# A nanobody against an Enterococcus MurR/RpiR family transcriptional regulator

Target sequence: MLFLTYDPQLNPTELEIYKYISHNIEKVPYMTIRELADEIHFSKTAIWRFCQKFECEGYTDFKFKLKNYLSERKKNSPTKIFR

Starting nanobody: EVQLVESGGGLVQPGGSLRLSCAASGSILSILIMAWYRQAPGKGRELVAGIDDDGVTDYADSVKGRFTISRDNAKNTLYLQMNSLRPEDTAVYYCAFLIQIDDYGNYKTYWGQGTLVTVSS

Predicted starting complex, target first:
Amino acid sequence: MLFLTYDPQLNPTELEIYKYISHNIEKVPYMTIRELADEIHFSKTAIWRFCQKFECEGYTDFKFKLKNYLSERKKNSPTKIFR
Amino acid sequence: EVQLVESGGGLVQPGGSLRLSCAASGSILSILIMAWYRQAPGKGRELVAGIDDDGVTDYADSVKGRFTISRDNAKNTLYLQMNSLRPEDTAVYYCAFLIQIDDYGNYKTYWGQGTLVTVSS
Repeated sequence: MLFLTYDPQLNPTELEIYKYISHNIEKVPYMTIRELADEIHFSKTAIWRFCQKFECEGYTDFKFKLKNYLSERKKNSPTKIFR
Repeated sequence: EVQLVESGGGLVQPGGSLRLSCAASGSILSILIMAWYRQAPGKGRELVAGIDDDGVTDYADSVKGRFTISRDNAKNTLYLQMNSLRPEDTAVYYCAFLIQIDDYGNYKTYWGQGTLVTVSS
């Protein structure tokens, strides 16, 4: 899972959003919610609800956490972050 | 500083109707998404319906065809028309708005205090 603090249960829509973000993790922090919604063909509301399952108050907060994850990955090996 | 105030909750018999309102006050740049959530006793909070700034709507399967979400952007007000109410619709209903908080493209979710809807004979 992208965040290892807990393992949220994802419905099929949320799983698709998660898969896209996981495969495009360098790109997503620089996308607006509108750009992401258009790219993955889900509503902005669906993305907002997805972020709330990762204990984020919204997409802006979610992007901040992604940027922090990427910063920690560059400073340390990815295996150290996930161990 | 931004405050959301729900109204319109109450006690209604099965098959009845209610209209919920949620108005935002304070200094508001823009509101990207407005939504209704609900929480029944002992259950998690769930999305009931959402409407974004392009008018795209989302509904939970359990309310499709019975509930209609709408927004009035001039008044920063969100509505939920609830028809054909059922006992399982009993919950505290919360409005939530995703609001622009600065000129740098940052948004934050604001929550109302909740309004109780009870559907009982």

The site is largely helical, taking in target Arg34, Lys44, Thr45, Trp48, Arg49, Gln52 and Thr60, with Ser43 and Glu57 in loops. The nanobody initially meets it with all three CDRs and framework residues Tyr37 and Leu47. Numbering is sequential along each chain, not an antibody scheme.

All structures here are computed, so every effect on binding is a prediction rather than a measurement. Each step mutates the incumbent, the best nanobody so far, and is compared with it.

## 1. Position 33 in CDR1

Ile33→Asn gives a poorer predicted binder. The isoleucine packs against target Lys44, Thr45 and Trp48, whereas the asparagine variant cannot be placed reliably. A polar amide probably suits the indole ring and the lysine's hydrocarbon stem less well. The starting design remains the incumbent.

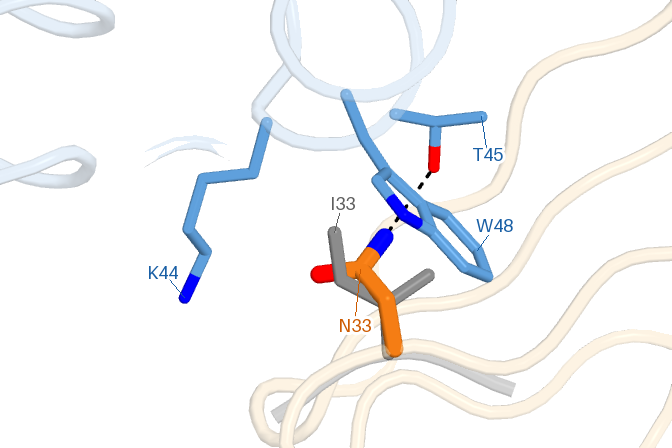
Ile33→Asn beside target Lys44, Thr45 and Trp48, with the old side chain in gray, the new one in orange and target residues in blue. Only one of the repeated predictions is pictured each time, with dashes for its possible hydrogen bonds; only those that persist from model to model count as bonds in the text.

## 2. Positions 56, 58 and 97

Val56→Ser + Asp58→Glu + Phe97→Tyr is predicted to bind far more weakly and is dropped. In the incumbent, Asp58 hydrogen-bonds to target Ser43 and rests on Thr45, while Val56 and Phe97 only graze target Ser43 and Trp48, respectively. The variant has no dependable pose. Glutamate may be too long for that hydrogen bond, but the three effects cannot be separated.

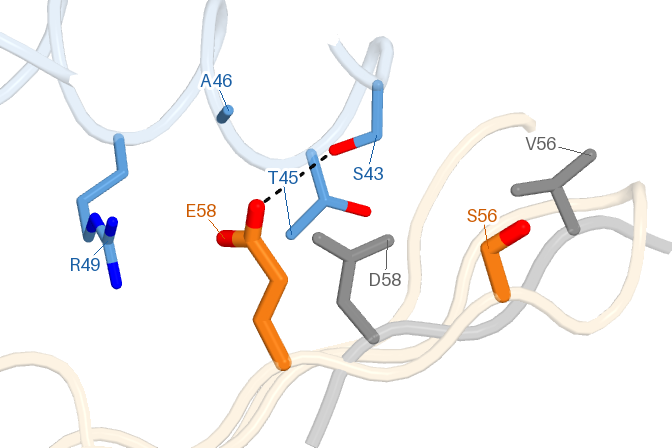
Asp58→Glu and Val56→Ser near target Ser43, Thr45, Ala46 and Arg49.

## 3. Positions 53, 56 and 107

Asp53→Thr + Val56→Ile + Tyr107→Phe is expected to reduce affinity sharply, so the incumbent stays. Asp53 in CDR2 forms salt bridges with target Arg34 and Lys44, which neutral threonine cannot replace. That is the likeliest cause, since Val56 hardly meets the target and Tyr107 bonds to target Thr60 through its backbone. The variant's placement is too uncertain to confirm this.

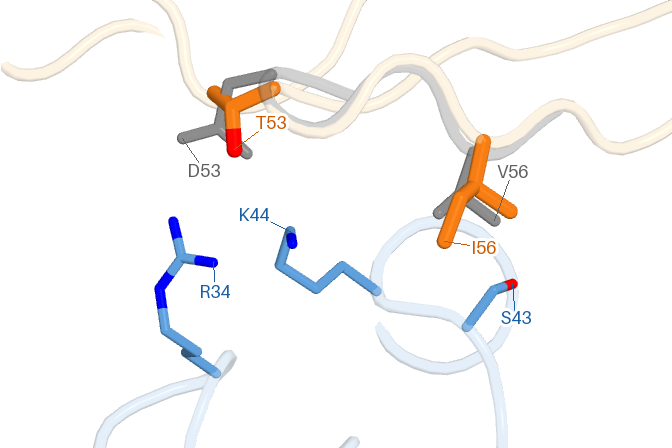
Asp53→Thr and Val56→Ile, overlaid on the earlier pose, with target Arg34, Ser43 and Lys44.

## 4. Positions 106, 107 and 109

With Asn106→Asp + Tyr107→Ala + Thr109→Pro, predicted binding is about unchanged. In CDR3, Asp106 adds a salt bridge to target Lys63, and Ala107 keeps the backbone hydrogen bond to target Thr60. Pro109 packs on target Trp48 and Glu57 but loses threonine's hydrogen bonds to both, and binder Leu32 and Ala35 lose packing too. Gains and losses may cancel, and the incumbent is retained.

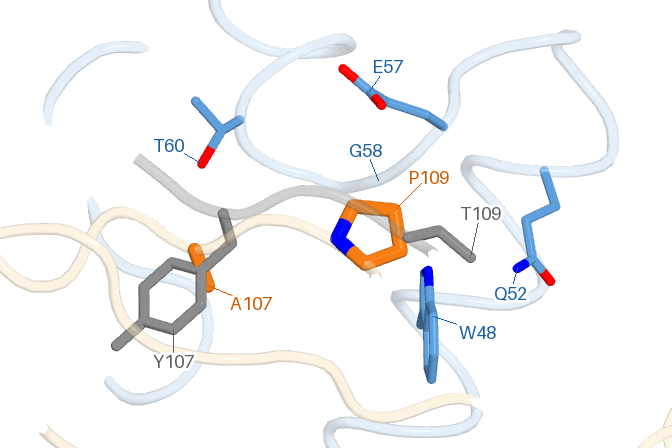
Thr109→Pro and Tyr107→Ala with target Trp48, Gln52, Glu57, Gly58 and Thr60.

## 5. Positions 105 and 107

Gly105→Asn + Tyr107→Phe is a better predicted binder and becomes the incumbent. Where glycine brushes only target Thr60, asparagine also reaches lightly toward Thr32. Phe107 preserves the backbone hydrogen bond to target Thr60. These small differences do not clearly explain the gain or assign it to either mutation.

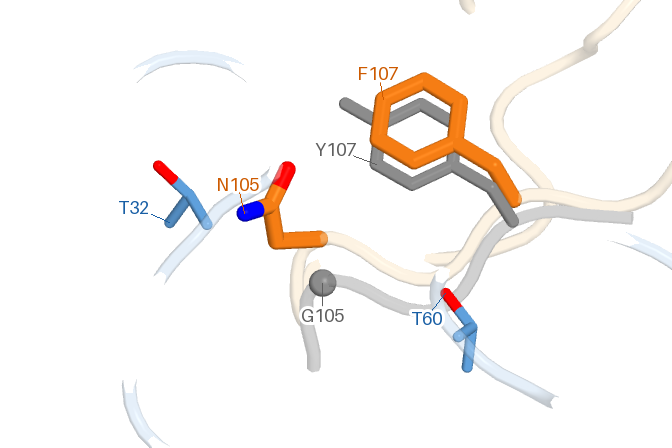
Tyr107→Phe and Gly105→Asn beside target Thr32 and Thr60.

## 6. Positions 50 and 58

A much poorer predicted binder results from Gly50→Ser + Asp58→Asn, and neither mutation is kept. Gly50 in CDR2 lies just against target Thr45, where a side chain may crowd the interface. Asn58 removes the charge from the group that hydrogen-bonds to target Ser43. Either could be responsible, and no reliable complex emerges.

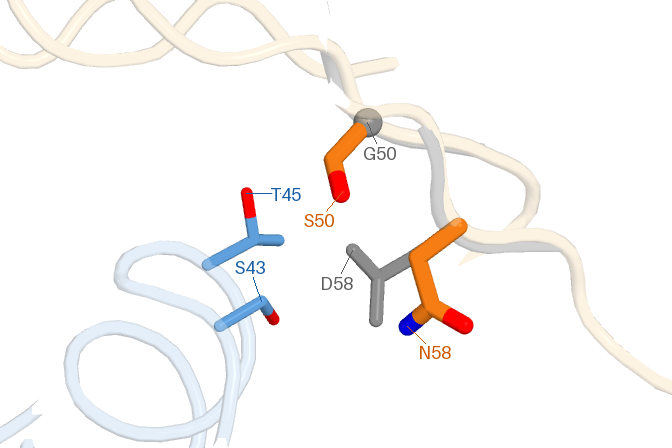
Asp58→Asn and Gly50→Ser, overlaid on the earlier pose, with target Ser43 and Thr45.

## 7. Positions 31, 98 and 107

Ile31→Val + Leu98→Ile + Phe107→Tyr is predicted to bind more tightly, and all three carry forward. Binder position 31 makes no lasting contact in either form, and 98 stays against target Trp48. The restored Tyr107 trades its backbone bond to target Thr60 for packing on Trp48.

Binder Leu32 gains contact with target Ile33 and Trp48, while binder Ala35 and Tyr37 leave that tryptophan. Repacking around the indole may explain the gain, though no single mutation can be credited.

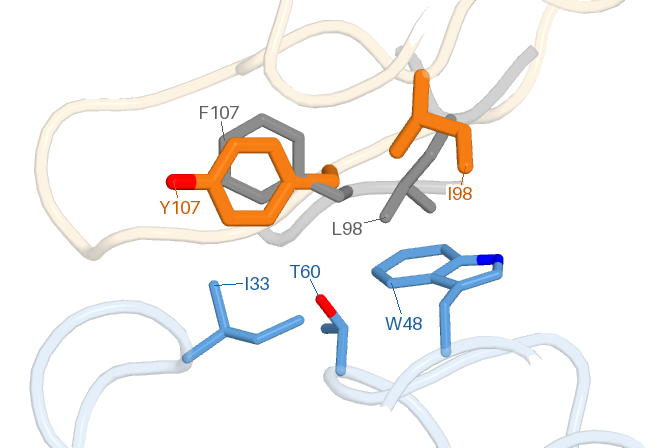
Phe107→Tyr and Leu98→Ile with target Ile33, Trp48 and Thr60.

## 8. Position 105 in CDR3

Asn105→Gly is expected to reduce affinity. In the incumbent the asparagine now packs on target Thr32, whereas glycine manages only a glancing contact with Thr60. A side chain here appears useful, which suggests that Asn105 contributed in step 5. It stays.

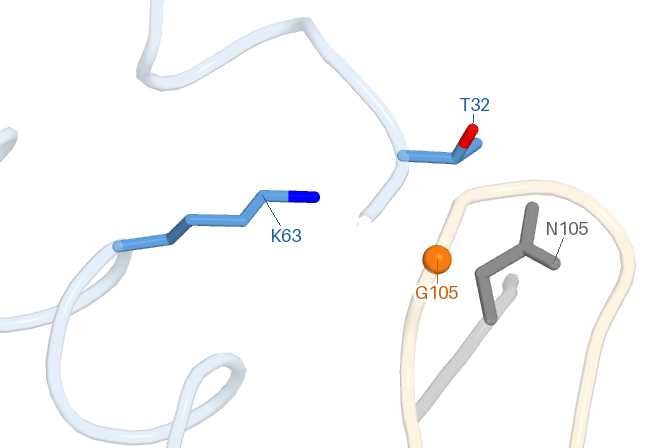
Asn105→Gly near target Thr32 and Lys63.

## 9. Position 105 again

Asn105→Asp is expected to enhance affinity and makes a new incumbent. Aspartate keeps the packing on target Thr32, adds a salt bridge to Lys63 and hydrogen-bonds to the backbone of target Ile33. Its own backbone bonds to target Thr60. The two side chains are nearly the same shape, so the charge probably drives the gain, even though binder Asp54 loses its salt bridge to target Arg34.

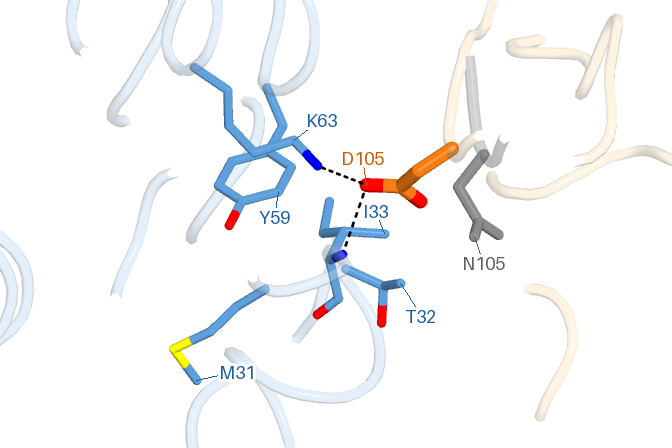
Asn105→Asp among target Met31, Thr32, Ile33, Tyr59 and Lys63.

## 10. Position 52 in CDR2

The Asp52→Asn variant is predicted to bind far more weakly and is discarded. Asp52 both packs against target Lys44 and pairs with its charge, and with the neutral amide the docking becomes uncertain. This lone, shape-preserving mutation suggests that the negative charge matters greatly.

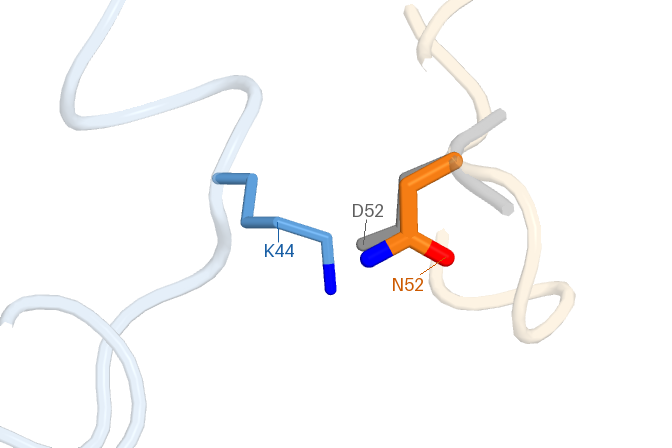
Asp52→Asn, overlaid on the earlier pose, with target Lys44.

## 11. Positions 98, 106 and 107

Ile98→Pro + Asn106→Tyr + Tyr107→His is a poorer predicted binder, leaving the incumbent in place. Pro98 still meets target Trp48, and Tyr106 sits more fully on Thr60. However, Tyr107 in the incumbent packs on target Ile33 and Trp48 and hydrogen-bonds to Arg34, while histidine merely skims Thr60. Binder Leu32 also loses packing. These losses plausibly outweigh the contacts regained by binder Ala35, Tyr37 and Asp54.

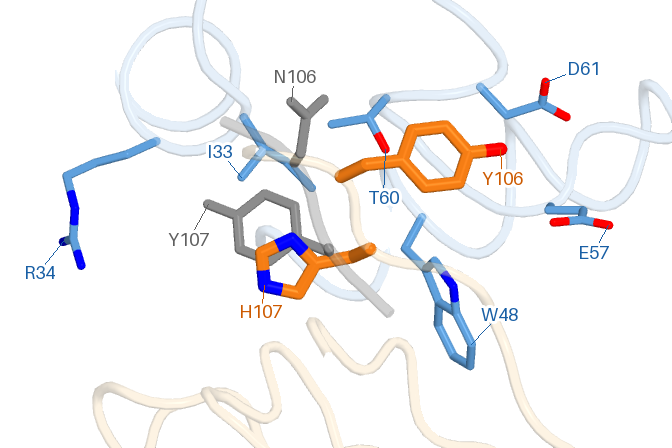
Tyr107→His and Asn106→Tyr with target Ile33, Arg34, Trp48, Glu57, Thr60 and Asp61.

## 12. Positions 33 and 54

Ile33→Gln + Asp54→Tyr is expected to reduce affinity greatly and is not kept. Glutamine puts a polar group where isoleucine packs on target Lys44 and Trp48, echoing step 1. Tyrosine removes Asp54's salt bridge to the same lysine. Both may hurt, but the model settles on no convincing arrangement.

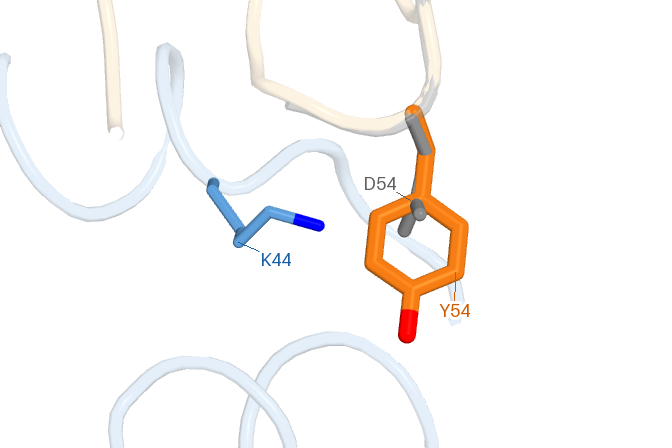
Asp54→Tyr, overlaid on the earlier pose, with target Lys44.

## 13. Positions 33, 50 and 53

For Ile33→Ser + Gly50→Ser + Asp53→Leu, predicted binding is far weaker, and the incumbent holds. Ser33 offers little hydrophobic surface to target Trp48, Ser50 adds bulk beside Thr45, and Leu53 cannot form salt bridges with target Arg34 and Lys44. The pose is unresolved, and any of the three could be the cause.

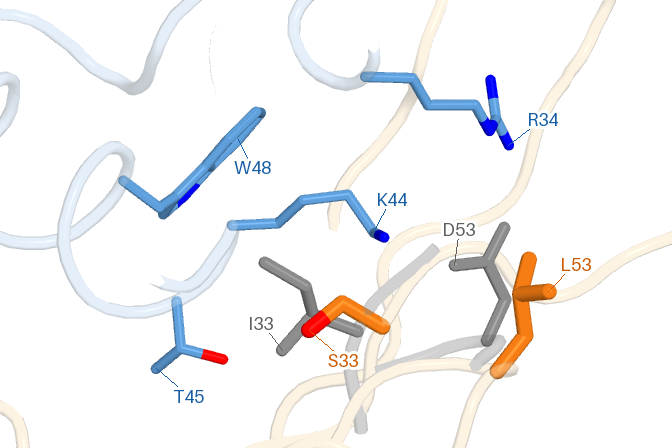
Ile33→Ser and Asp53→Leu, overlaid on the earlier pose, with target Arg34, Lys44, Thr45 and Trp48.

## 14. Position 50 in CDR2

Gly50→Ile yields a much poorer predicted binder, so glycine stays. Isoleucine packs on target Thr45 and Arg49, where glycine scarcely reaches Thr45. Although a few other contacts form, binder Ile33 loses target Lys44, and framework Tyr37 and Leu47 lose packing on target Gln52 and Thr45, respectively. The side chain seems to act as a wedge, consistent with both Ser50 variants.

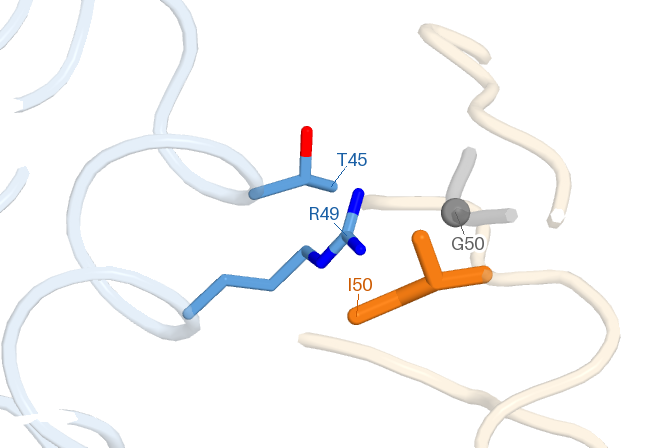
Gly50→Ile beside target Thr45 and Arg49.

## 15. Position 98 in CDR3

Ile98→Asp is predicted to bind more tightly and takes over as the incumbent. Both residues pack on target Trp48, so the direct contact does not explain why a carboxylate helps. The effect may be indirect: binder Ala35 and Tyr37 return to the tryptophan, and Asp54 recovers its salt bridge to target Arg34. Binder Leu32, Tyr37 and Leu47 each give up a packing contact.

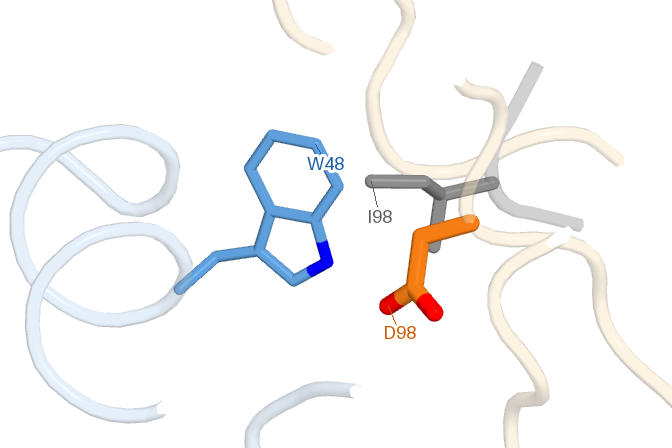
Ile98→Asp against target Trp48.

## 16. Positions 56 and 98

Val56→Ile + Asp98→Asn leaves expected affinity essentially level, and the incumbent stands. Ile56 grazes target Ser43 as valine does, and Asn98 still lies on Trp48. Binder Lys108 loses a salt bridge to target Glu57 without evident net cost. A negative charge at 98 therefore seems dispensable, unless Ile56 compensates.

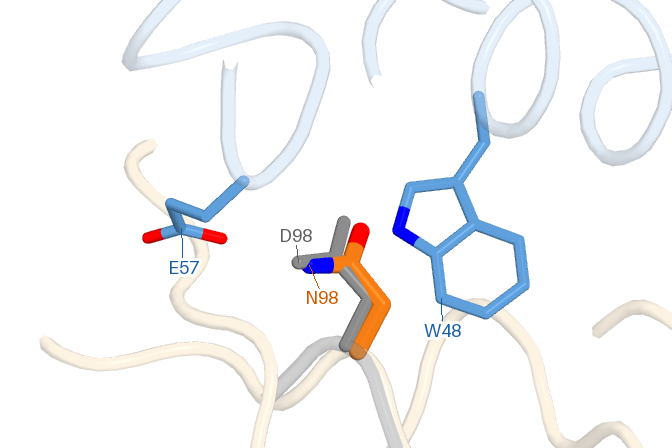
Asp98→Asn with target Trp48 and Glu57.

## The final design

The best design overall comes from step 15: EVQLVESGGGLVQPGGSLRLSCAASGSILSVLIMAWYRQAPGKGRELVAGIDDDGVTDYADSVKGRFTISRDNAKNTLYLQMNSLRPEDTAVYYCAFDIQIDDYDNYKTYWGQGTLVTVSS

It differs from the start by Ile31→Val + Leu98→Asp + Gly105→Asp and is a far better predicted binder, with a confidently modeled interface. In this model Asp105 packs on target Thr32 and Asp52 on target Lys44, but the salt bridges seen earlier for these two aspartates are absent, so those pairings are less certain.

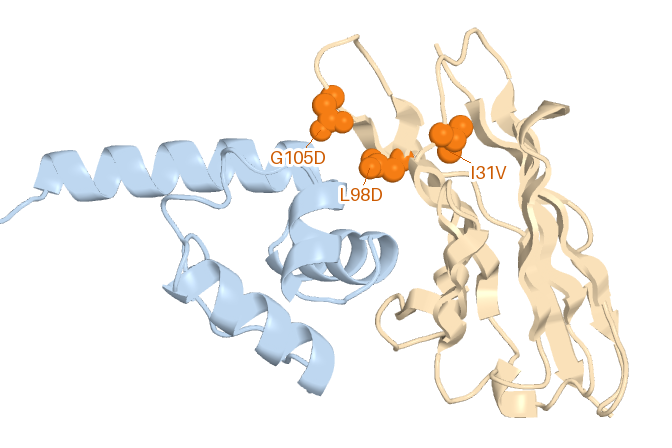
The whole final complex, with the target in pale blue, the binder in pale orange and side chains that differ from the start as orange spheres.

## What the predictions favor

Target Trp48 is the packing center, surrounded by binder Ile33, Ala35, Tyr37, Ala96, Asp98 and Thr109. The predictions favor hydrophobic isoleucine at 33, while 98 does well with a short polar side chain, aspartate or probably asparagine.

Target Arg34 and Lys44 call for the acidic CDR2 run of Asp52, Asp53 and Asp54, though only Asp52 is tested alone. Asp58, facing target Ser43, also looks worth preserving. At binder position 105, near target Thr32 and Lys63, aspartate is preferred to asparagine, and asparagine to glycine.

The mutations to avoid are those that make binder position 33 polar, remove CDR2's negative charges or replace Gly50 beside target Thr45.